# Mutating a nanobody against a DUF1344 protein

A methionine on a β-strand marked this binding site, offering both its backbone and its nonpolar side chain to a partner. It belonged to the target, a DUF1344 domain-containing protein from Pseudaminobacter manganicus, and the binder was a nanobody (VHH). All structures and outcomes here were computed by modelling and comparing complexes, and none was measured.

Target sequence: MVMSIPVSADTAEGTIRQIDLEALTMTLSDGRTYKLPGEINLDGLSVGMAVIVAYEEAGGENRITDMVFLDD

Starting nanobody: QVQLQESGGGLVQAGGSLRLSCAASGNVLYIHDWGWYRQAPGKEREFVAGIRGSSTDYADSVKGRFTISRDNAKNTVYLQMNSLKPEDTAVYYCAARLPVFNRLYWGQGTQVTVSS

Backbone model:
Amino acid sequence: MVMSIPVSADTAEGTIRQIDLEALTMTLSDGRTYKLPGEINLDGLSVGMAVIVAYEEAGGENRITDMVFLDD
Amino acid sequence: QVQLQESGGGLVQAGGSLRLSCAASGNVLYIHDWGWYRQAPGKEREFVAGIRGSSTDYADSVKGRFTISRDNAKNTVYLQMNSLKPEDTAVYYCAARLPVFNRLYWGQGTQVTVSS
């Protein structure tokens, strides 16, 4: 867990198309579904928001590791 | 644009406690990977503690005395420092890894001074 080690991660950019609060997933305009971390603050998310996510593929899921929003 | 700001440093007697905070601001919605580092005068910056999701890791010199934790609603990471020793005197830096930007972000640091 040493922060100085480079970490390569997959990224995706898109608009939020759907948020499933029970499954804790988010679908982007790329047609793919991403697993939201259980501790995320959902108040900042809305359909139509432009975001970039980084994620890791594990067990058939795309698990989000970080997320930012785009201004505009 | 992401900025990290540490707070909570100060002067404390040996055996005392301090709690450091680091808040992220800017266009960030979630950060998985956070760390605390420290740098004493004339020494290289060294790893203190890290948190990735719920998984934590510590430098051997602080195990059992320091605890890293997080509050994702506030985009904030904490370092609880107990049983402080003069050897813990340093500037403490918060770091966050954002693979979205392929970057590590660093705070400006907060001074911790432990007196005998």

Numbering runs sequentially along each chain, without an antibody scheme.

At the start, the binder's CDR1 loop lay along that strand. Its L29 and Y30 made backbone hydrogen bonds with the methionine, target M67, while its N27 and H32 did likewise with target F69 and T65. In CDR3, V100 rested against target I52, D66 and V68. Binder Y37, R97 and L104 met M3 in the target's N-terminal loop. This design was the first lead, and each variant was built on the current lead and compared with it.

## R97T

In the R97T variant, the binder's predicted hold on the target was essentially unchanged. The CDR3 arginine had leaned on target M3, which the shorter threonine hardly reached. That contact therefore seemed dispensable, and the starting design remained the current lead.

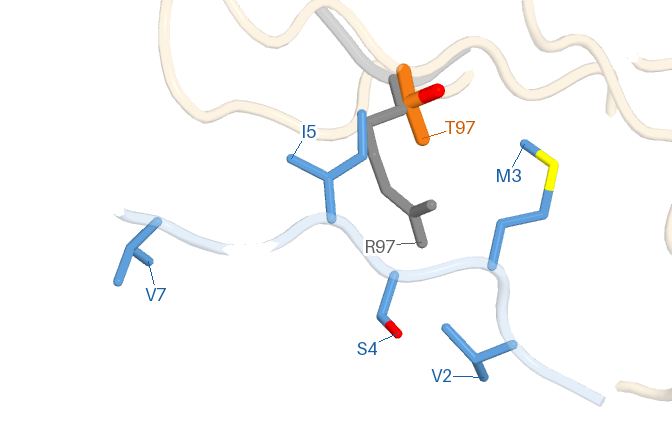
R97T beside target V2, M3, S4, I5 and V7, with the old side chain gray, the new one orange and target residues blue. These views use one predicted model apiece and draw its polar contacts as dashes; the text goes by what most predictions agree on, which may be fewer bonds.

## V28I

The V28I variant gained predicted affinity and became the current lead. Both side chains at this CDR1 position only grazed target M67, V68 and F69, so the local contacts did not explain the gain. Binder R97 newly touched target I5, perhaps reflecting a small adjustment of the complex.

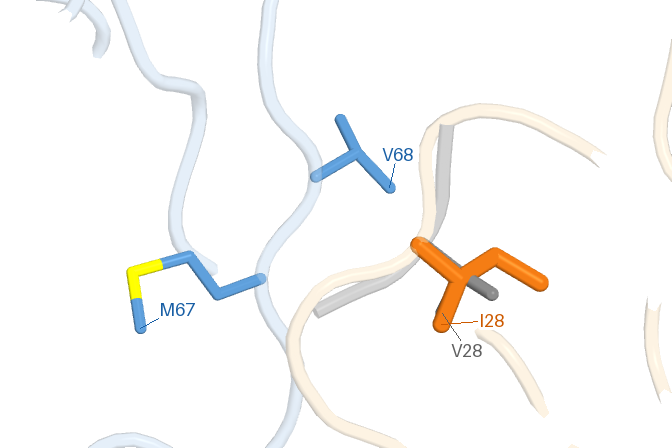
V28I beside target M67 and V68.

## R97F

As I read the prediction, R97F was a large loss for binding. In the current lead, arginine lay against target I5 and V7. Phenylalanine met target P6 instead, and binder Y37 and L104 lost their packing against target M3. Since threonine had been tolerated, the rigid ring was a likelier cause than the missing charge.

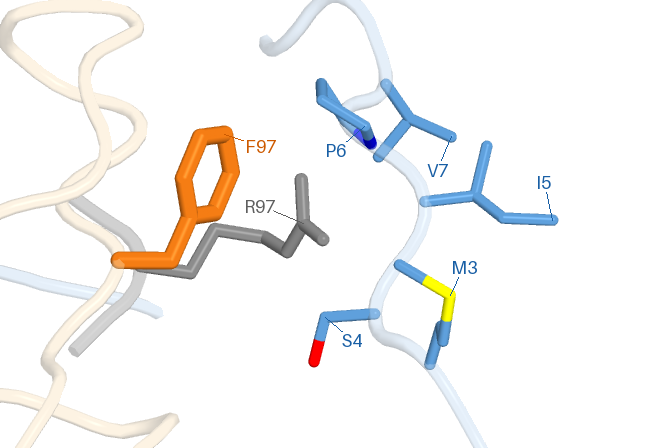
R97F with target residues M3 through V7.

## P99D

In the P99D variant, the binder's modelled hold was stronger, and the mutation joined V28I in the current lead. The CDR3 proline had touched target A9 and D66. Aspartate kept the first contact and made a backbone hydrogen bond to D66. Replacing proline frees a backbone NH, and the new bond may have outweighed the cost of bringing like charges together.

Elsewhere, binder D33 reached target M3, binder R70 formed a salt bridge with target E39, and binder R97 traded target I5 for P6.

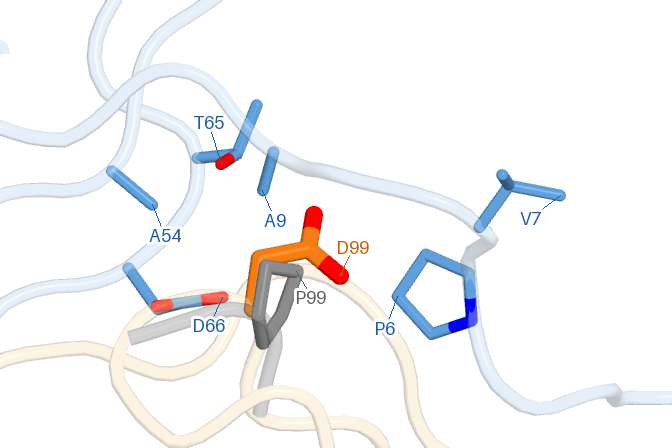
P99D near target A9, T65 and D66.

## W34M

The W34M variant lost much of its predicted affinity. This CDR1 tryptophan had scarcely touched target M3, yet with methionine the binder could not be placed reliably. A large ring here probably supports the nanobody's own fold, and through it the binding loop.

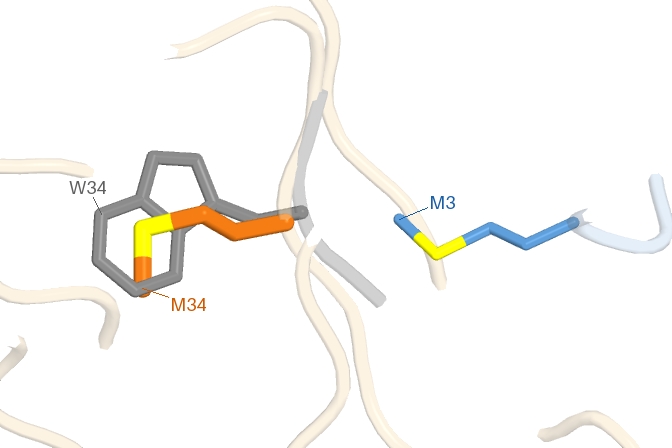
W34M laid onto the current lead's pose, near target M3.

## L104D

To my eye, L104D was a non-event for predicted binding, and it was not kept. The CDR3 leucine had rested on target M3, which aspartate only brushed. Binder Y37 lost its hydrogen bond to that residue's backbone, and binder D57 and R97 lost packing with target M1 and P6. The target's N-terminal loop apparently tolerated some loosening.

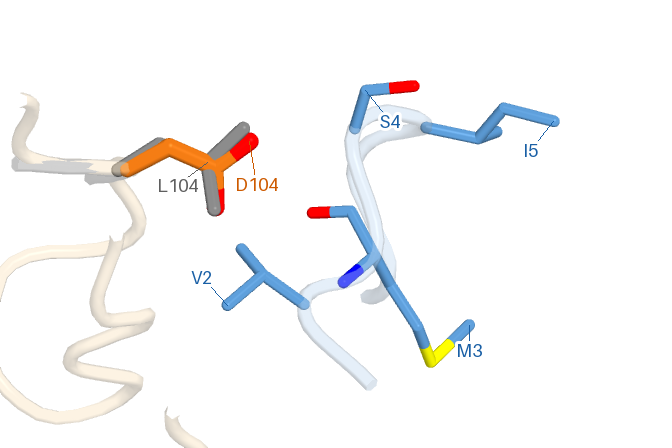
L104D with target V2, M3, S4 and I5.

## Y30P

In the Y30P variant, the binder's computed hold was far weaker. The CDR1 tyrosine had nestled against target P37, E39, I40 and T65, with hydrogen bonds to E39 and the M67 backbone. With proline, no dependable binding arrangement emerged. Proline lacks the aromatic ring, the hydroxyl and the backbone NH, so it plausibly disrupted both packing and strand pairing.

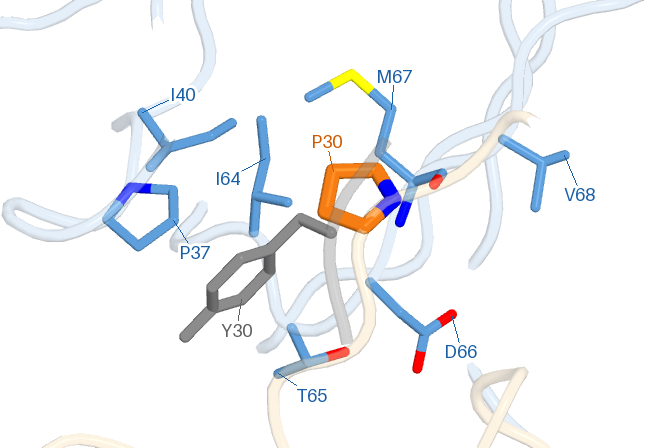
Y30P overlaid on the current lead's pose, with target P37, I40, T65 and M67.

## N102W

The N102W variant lost predicted affinity heavily. The CDR3 asparagine had only skimmed target I5, P6 and V7, and with tryptophan the binder's placement became uncertain. Such light contacts did not explain the loss, although the bulky ring may have lacked room.

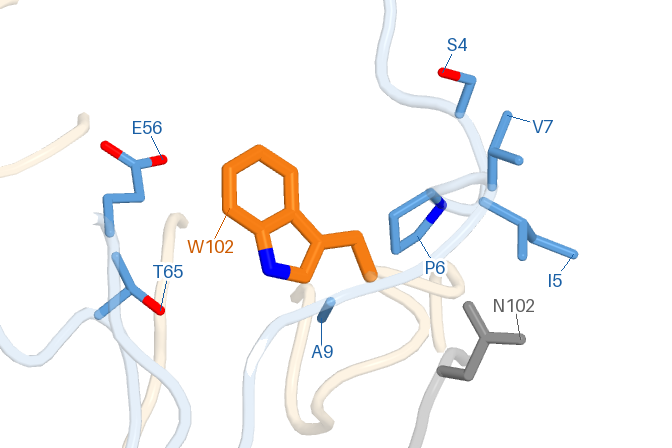
N102W superimposed on the current lead's pose, near target I5, P6 and V7.

## L29V, H32R and W34M

I read L29V, H32R and W34M together as a large loss for modelled binding. In CDR1, L29 had contacted target L45, M67, V68 and F69, H32 had paired with target T65, and W34 had grazed target M3. The variant gave no convincing complex. W34M had done similar damage alone, so the other mutations could not be judged.

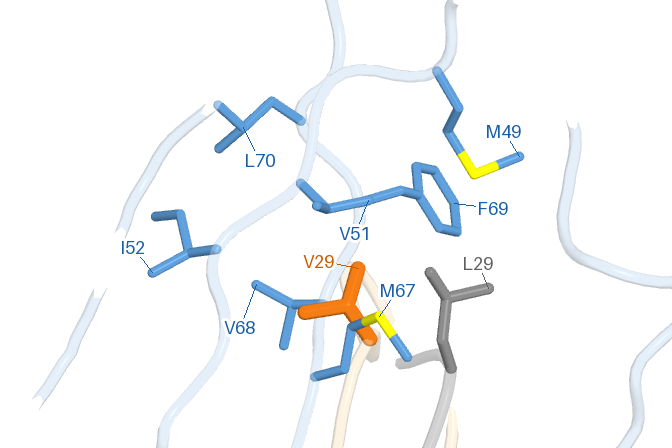
L29V laid onto the current lead's pose, with target M49, M67, V68 and F69.

## G26N

In the G26N variant, the binder's predicted grip was much weaker. The CDR1 glycine had lightly touched target F69, while asparagine found no lasting partner. Binder N27 lost its packing and a hydrogen bond with F69, and binder L29 left target L45. Glycine permits unusual backbone angles, which may have positioned these neighbours.

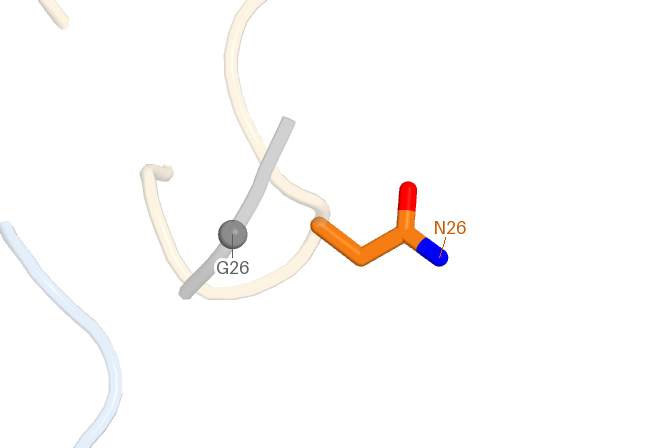
G26N, with no target residue close enough to be drawn.

## G35L

The G35L variant lost predicted affinity. Neither residue at this CDR1 position did more than brush target M3. However, binder D33 lost its packing with M3, binder Y37 lost its hydrogen bond there, and binder D57 lost its packing with target M1. The added bulk may have disturbed the surface receiving the target's N-terminus.

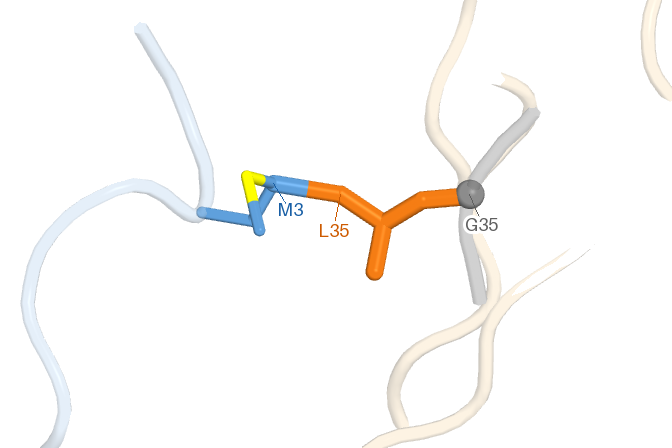
G35L beside target M3.

## L29I, Y30K and D57G

The way I saw it, combining L29I, Y30K and D57G was a severe loss for predicted binding. Binder L29 and Y30 had gripped the strand around target M67, and D57 in CDR2 had touched target M1 and bonded to its backbone. The variant had no trustworthy placement. Losing the tyrosine was a plausible cause, but no mutation was isolated.

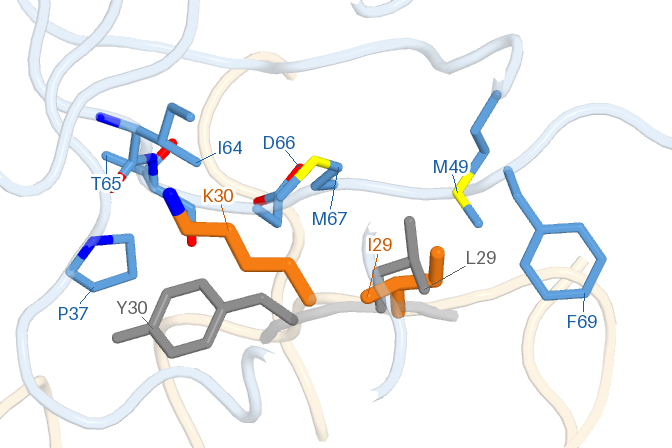
Y30K and L29I overlaid on the current lead's pose, near target P37, T65, M67 and F69.

## L104E

In the L104E variant, the binder's modelled hold was about the same, and the current lead stood. Leucine's packing against target M3 gave way to a glancing contact with target S4. Binder D33 and D57 also lost packing with target M3 and M1. As with aspartate, the result suggested that this position did not need a hydrophobic side chain.

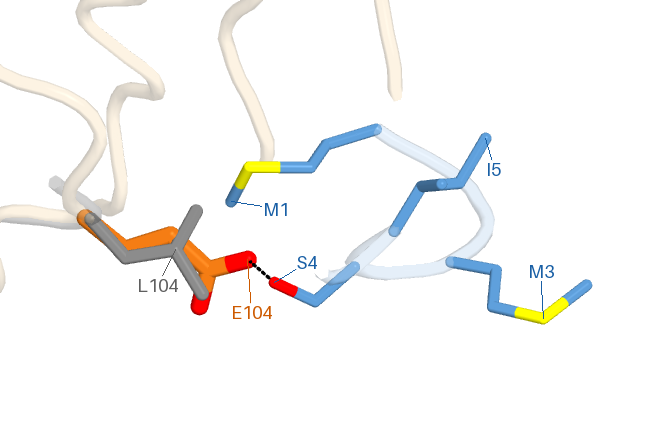
L104E with target M1, M3, S4 and I5.

## Y30K, R52E and A95G

The variant with Y30K, R52E and A95G lost a great deal of computed affinity. It replaced the well-packed CDR1 tyrosine, reversed a CDR2 charge lying against target M1, and trimmed a CDR3 alanine that hardly met target M3. No reliable complex resulted. Every replacement of binder Y30 had now fared badly, which cast suspicion on the lost ring without clearing the other mutations.

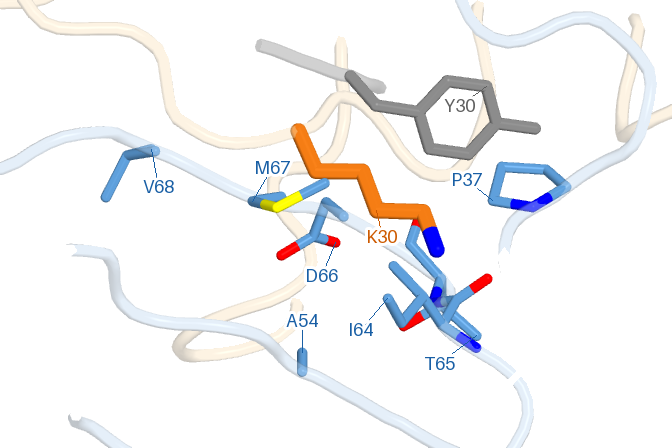
Y30K superimposed on the current lead's pose, with target P37, T65 and M67.

## H32R, I51R and L104E

As I read it, H32R with I51R and L104E was a gain for predicted binding, and all three entered the current lead. Binder R32 kept histidine's packing and backbone bond with target T65 and added a salt bridge to target E56. Position 51 in CDR2 had no consistent target contact before or after. Binder E104 lay against target M3 as leucine had, while binder R97 left target P6.

A long, positive side chain reaching an acidic residue offered the simplest explanation, especially as L104E alone had been neutral. Still, H32R was never tested alone.

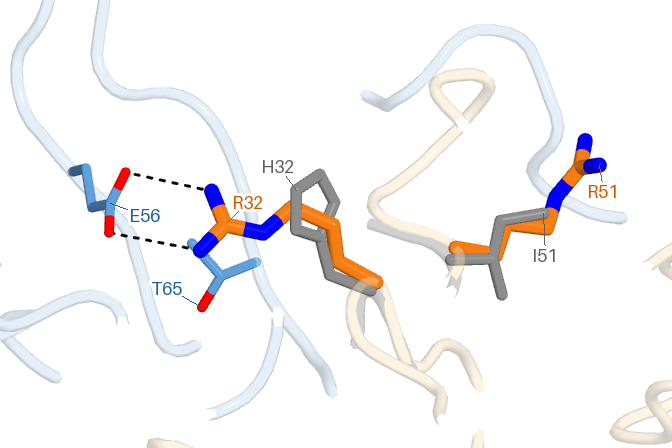
H32R and I51R with target E56 and T65.

## L29I, R32N and R97S

In the variant with L29I, R32N and R97S, the binder's predicted hold was weaker. Binder I29 kept the contacts with target M67, V68 and F69 but exchanged target M49 for I40. Binder N32 still paired with target T65 but lacked the salt bridge to E56, and binder S97 gave up target M3 and only grazed D66.

Binder Y30 also lost its hydrogen bond to target E39. A new salt bridge from binder R51 to E39 and a hydrogen bond from binder Y37 to target M1 did not compensate. The missing E56 bridge may have mattered, but the mutations could not be separated.

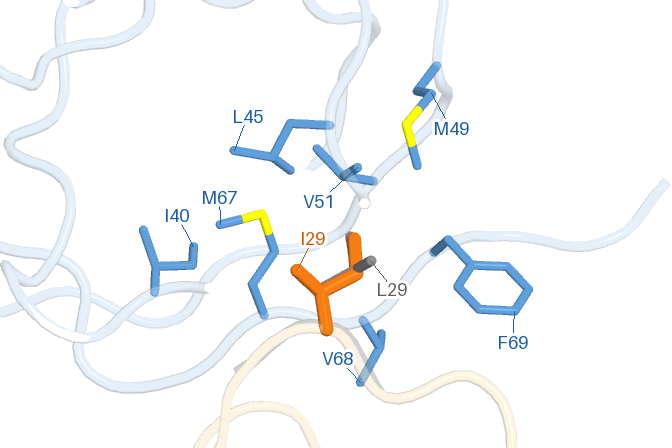
L29I among target I40, L45, M49, M67 and F69.

## S54P

The S54P variant kept roughly the same predicted affinity and was not carried forward. Serine and proline at this CDR2 position both made only marginal contact with target E39. Binder R70 gained packing there, while binder F47 lost it at target M1. This peripheral spot seemed able to accept a stiffer backbone.

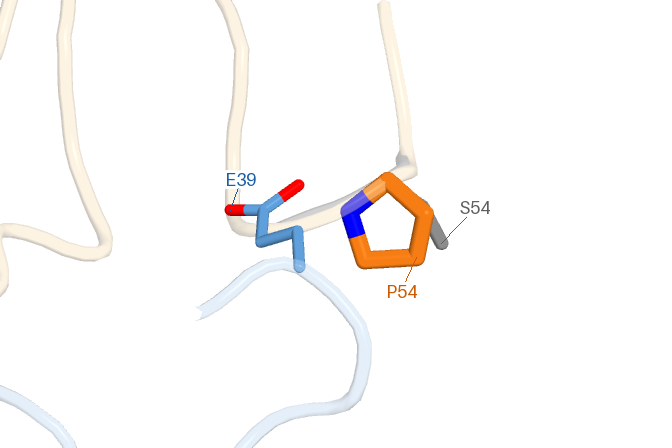
S54P beside target E39.

## V100Y

In my reading, V100Y was a loss for modelled binding. The CDR3 valine had fitted against target I52, V53, A54, D66 and V68. Tyrosine kept the backbone hydrogen bond to D66 but rested only on target T11 and I52. Binder L98 gained contact with target D66, while binder F101 and F47 lost target V68 and M1. The ring was probably too large for the patch that valine filled.

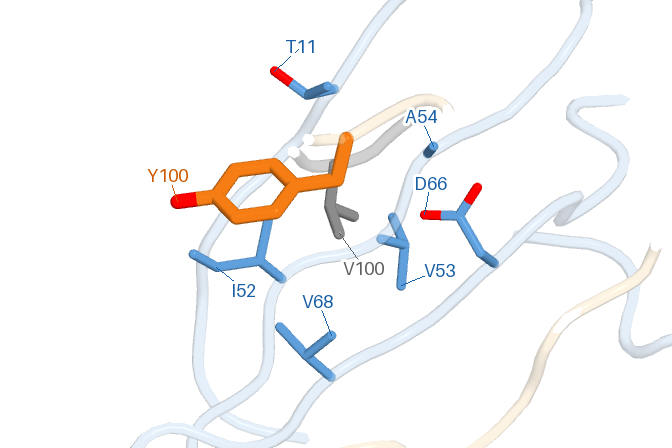
V100Y with target T11, I52, V53, A54, D66 and V68.

## The resulting design

The best design came from the H32R, I51R and L104E variant, which also carried V28I and P99D. Its predicted binding was far better than the starting nanobody's, and its interface was modelled with confidence.

Final sequence: QVQLQESGGGLVQAGGSLRLSCAASGNILYIRDWGWYRQAPGKEREFVAGRRGSSTDYADSVKGRFTISRDNAKNTVYLQMNSLKPEDTAVYYCAARLDVFNREYWGQGTQVTVSS

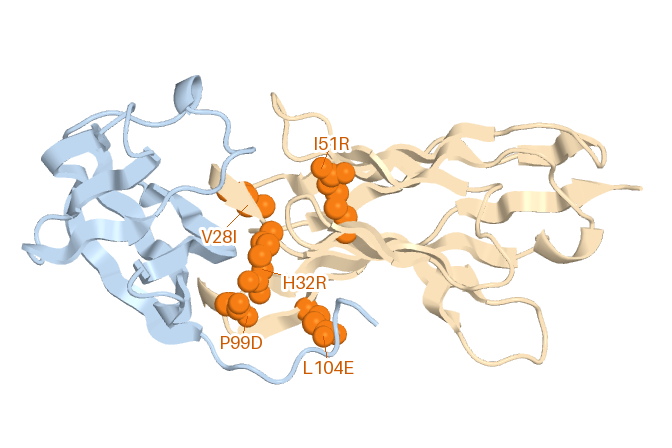
The whole final complex, with the target pale blue, the binder pale orange and side chains that differ from the start as orange spheres.

## What this target wants from a binder

The predictions favored a CDR1 paired by its backbone with the target strand from T65 to F69. Binder N27 met target F69, a leucine at 29 filled the nonpolar patch around target M67, and a tyrosine at 30 reached target P37, E39 and I40. Isoleucine was preferred to valine at 28. Arginine at 32 bridged to target E56, although its individual benefit remained an inference.

In CDR3, they favored aspartate over proline at 99, probably for its backbone bond to target D66, and a compact valine at 100 against target I52, A54 and V68. Binder positions 54, 97 and 104 allowed some variation.

The predictions argued against bulky replacements at binder positions 35, 97, 100 and 102, and against giving up binder G26, Y30 or W34. Several of these residues scarcely touched the target, so light contact was no guarantee that a position was free to change.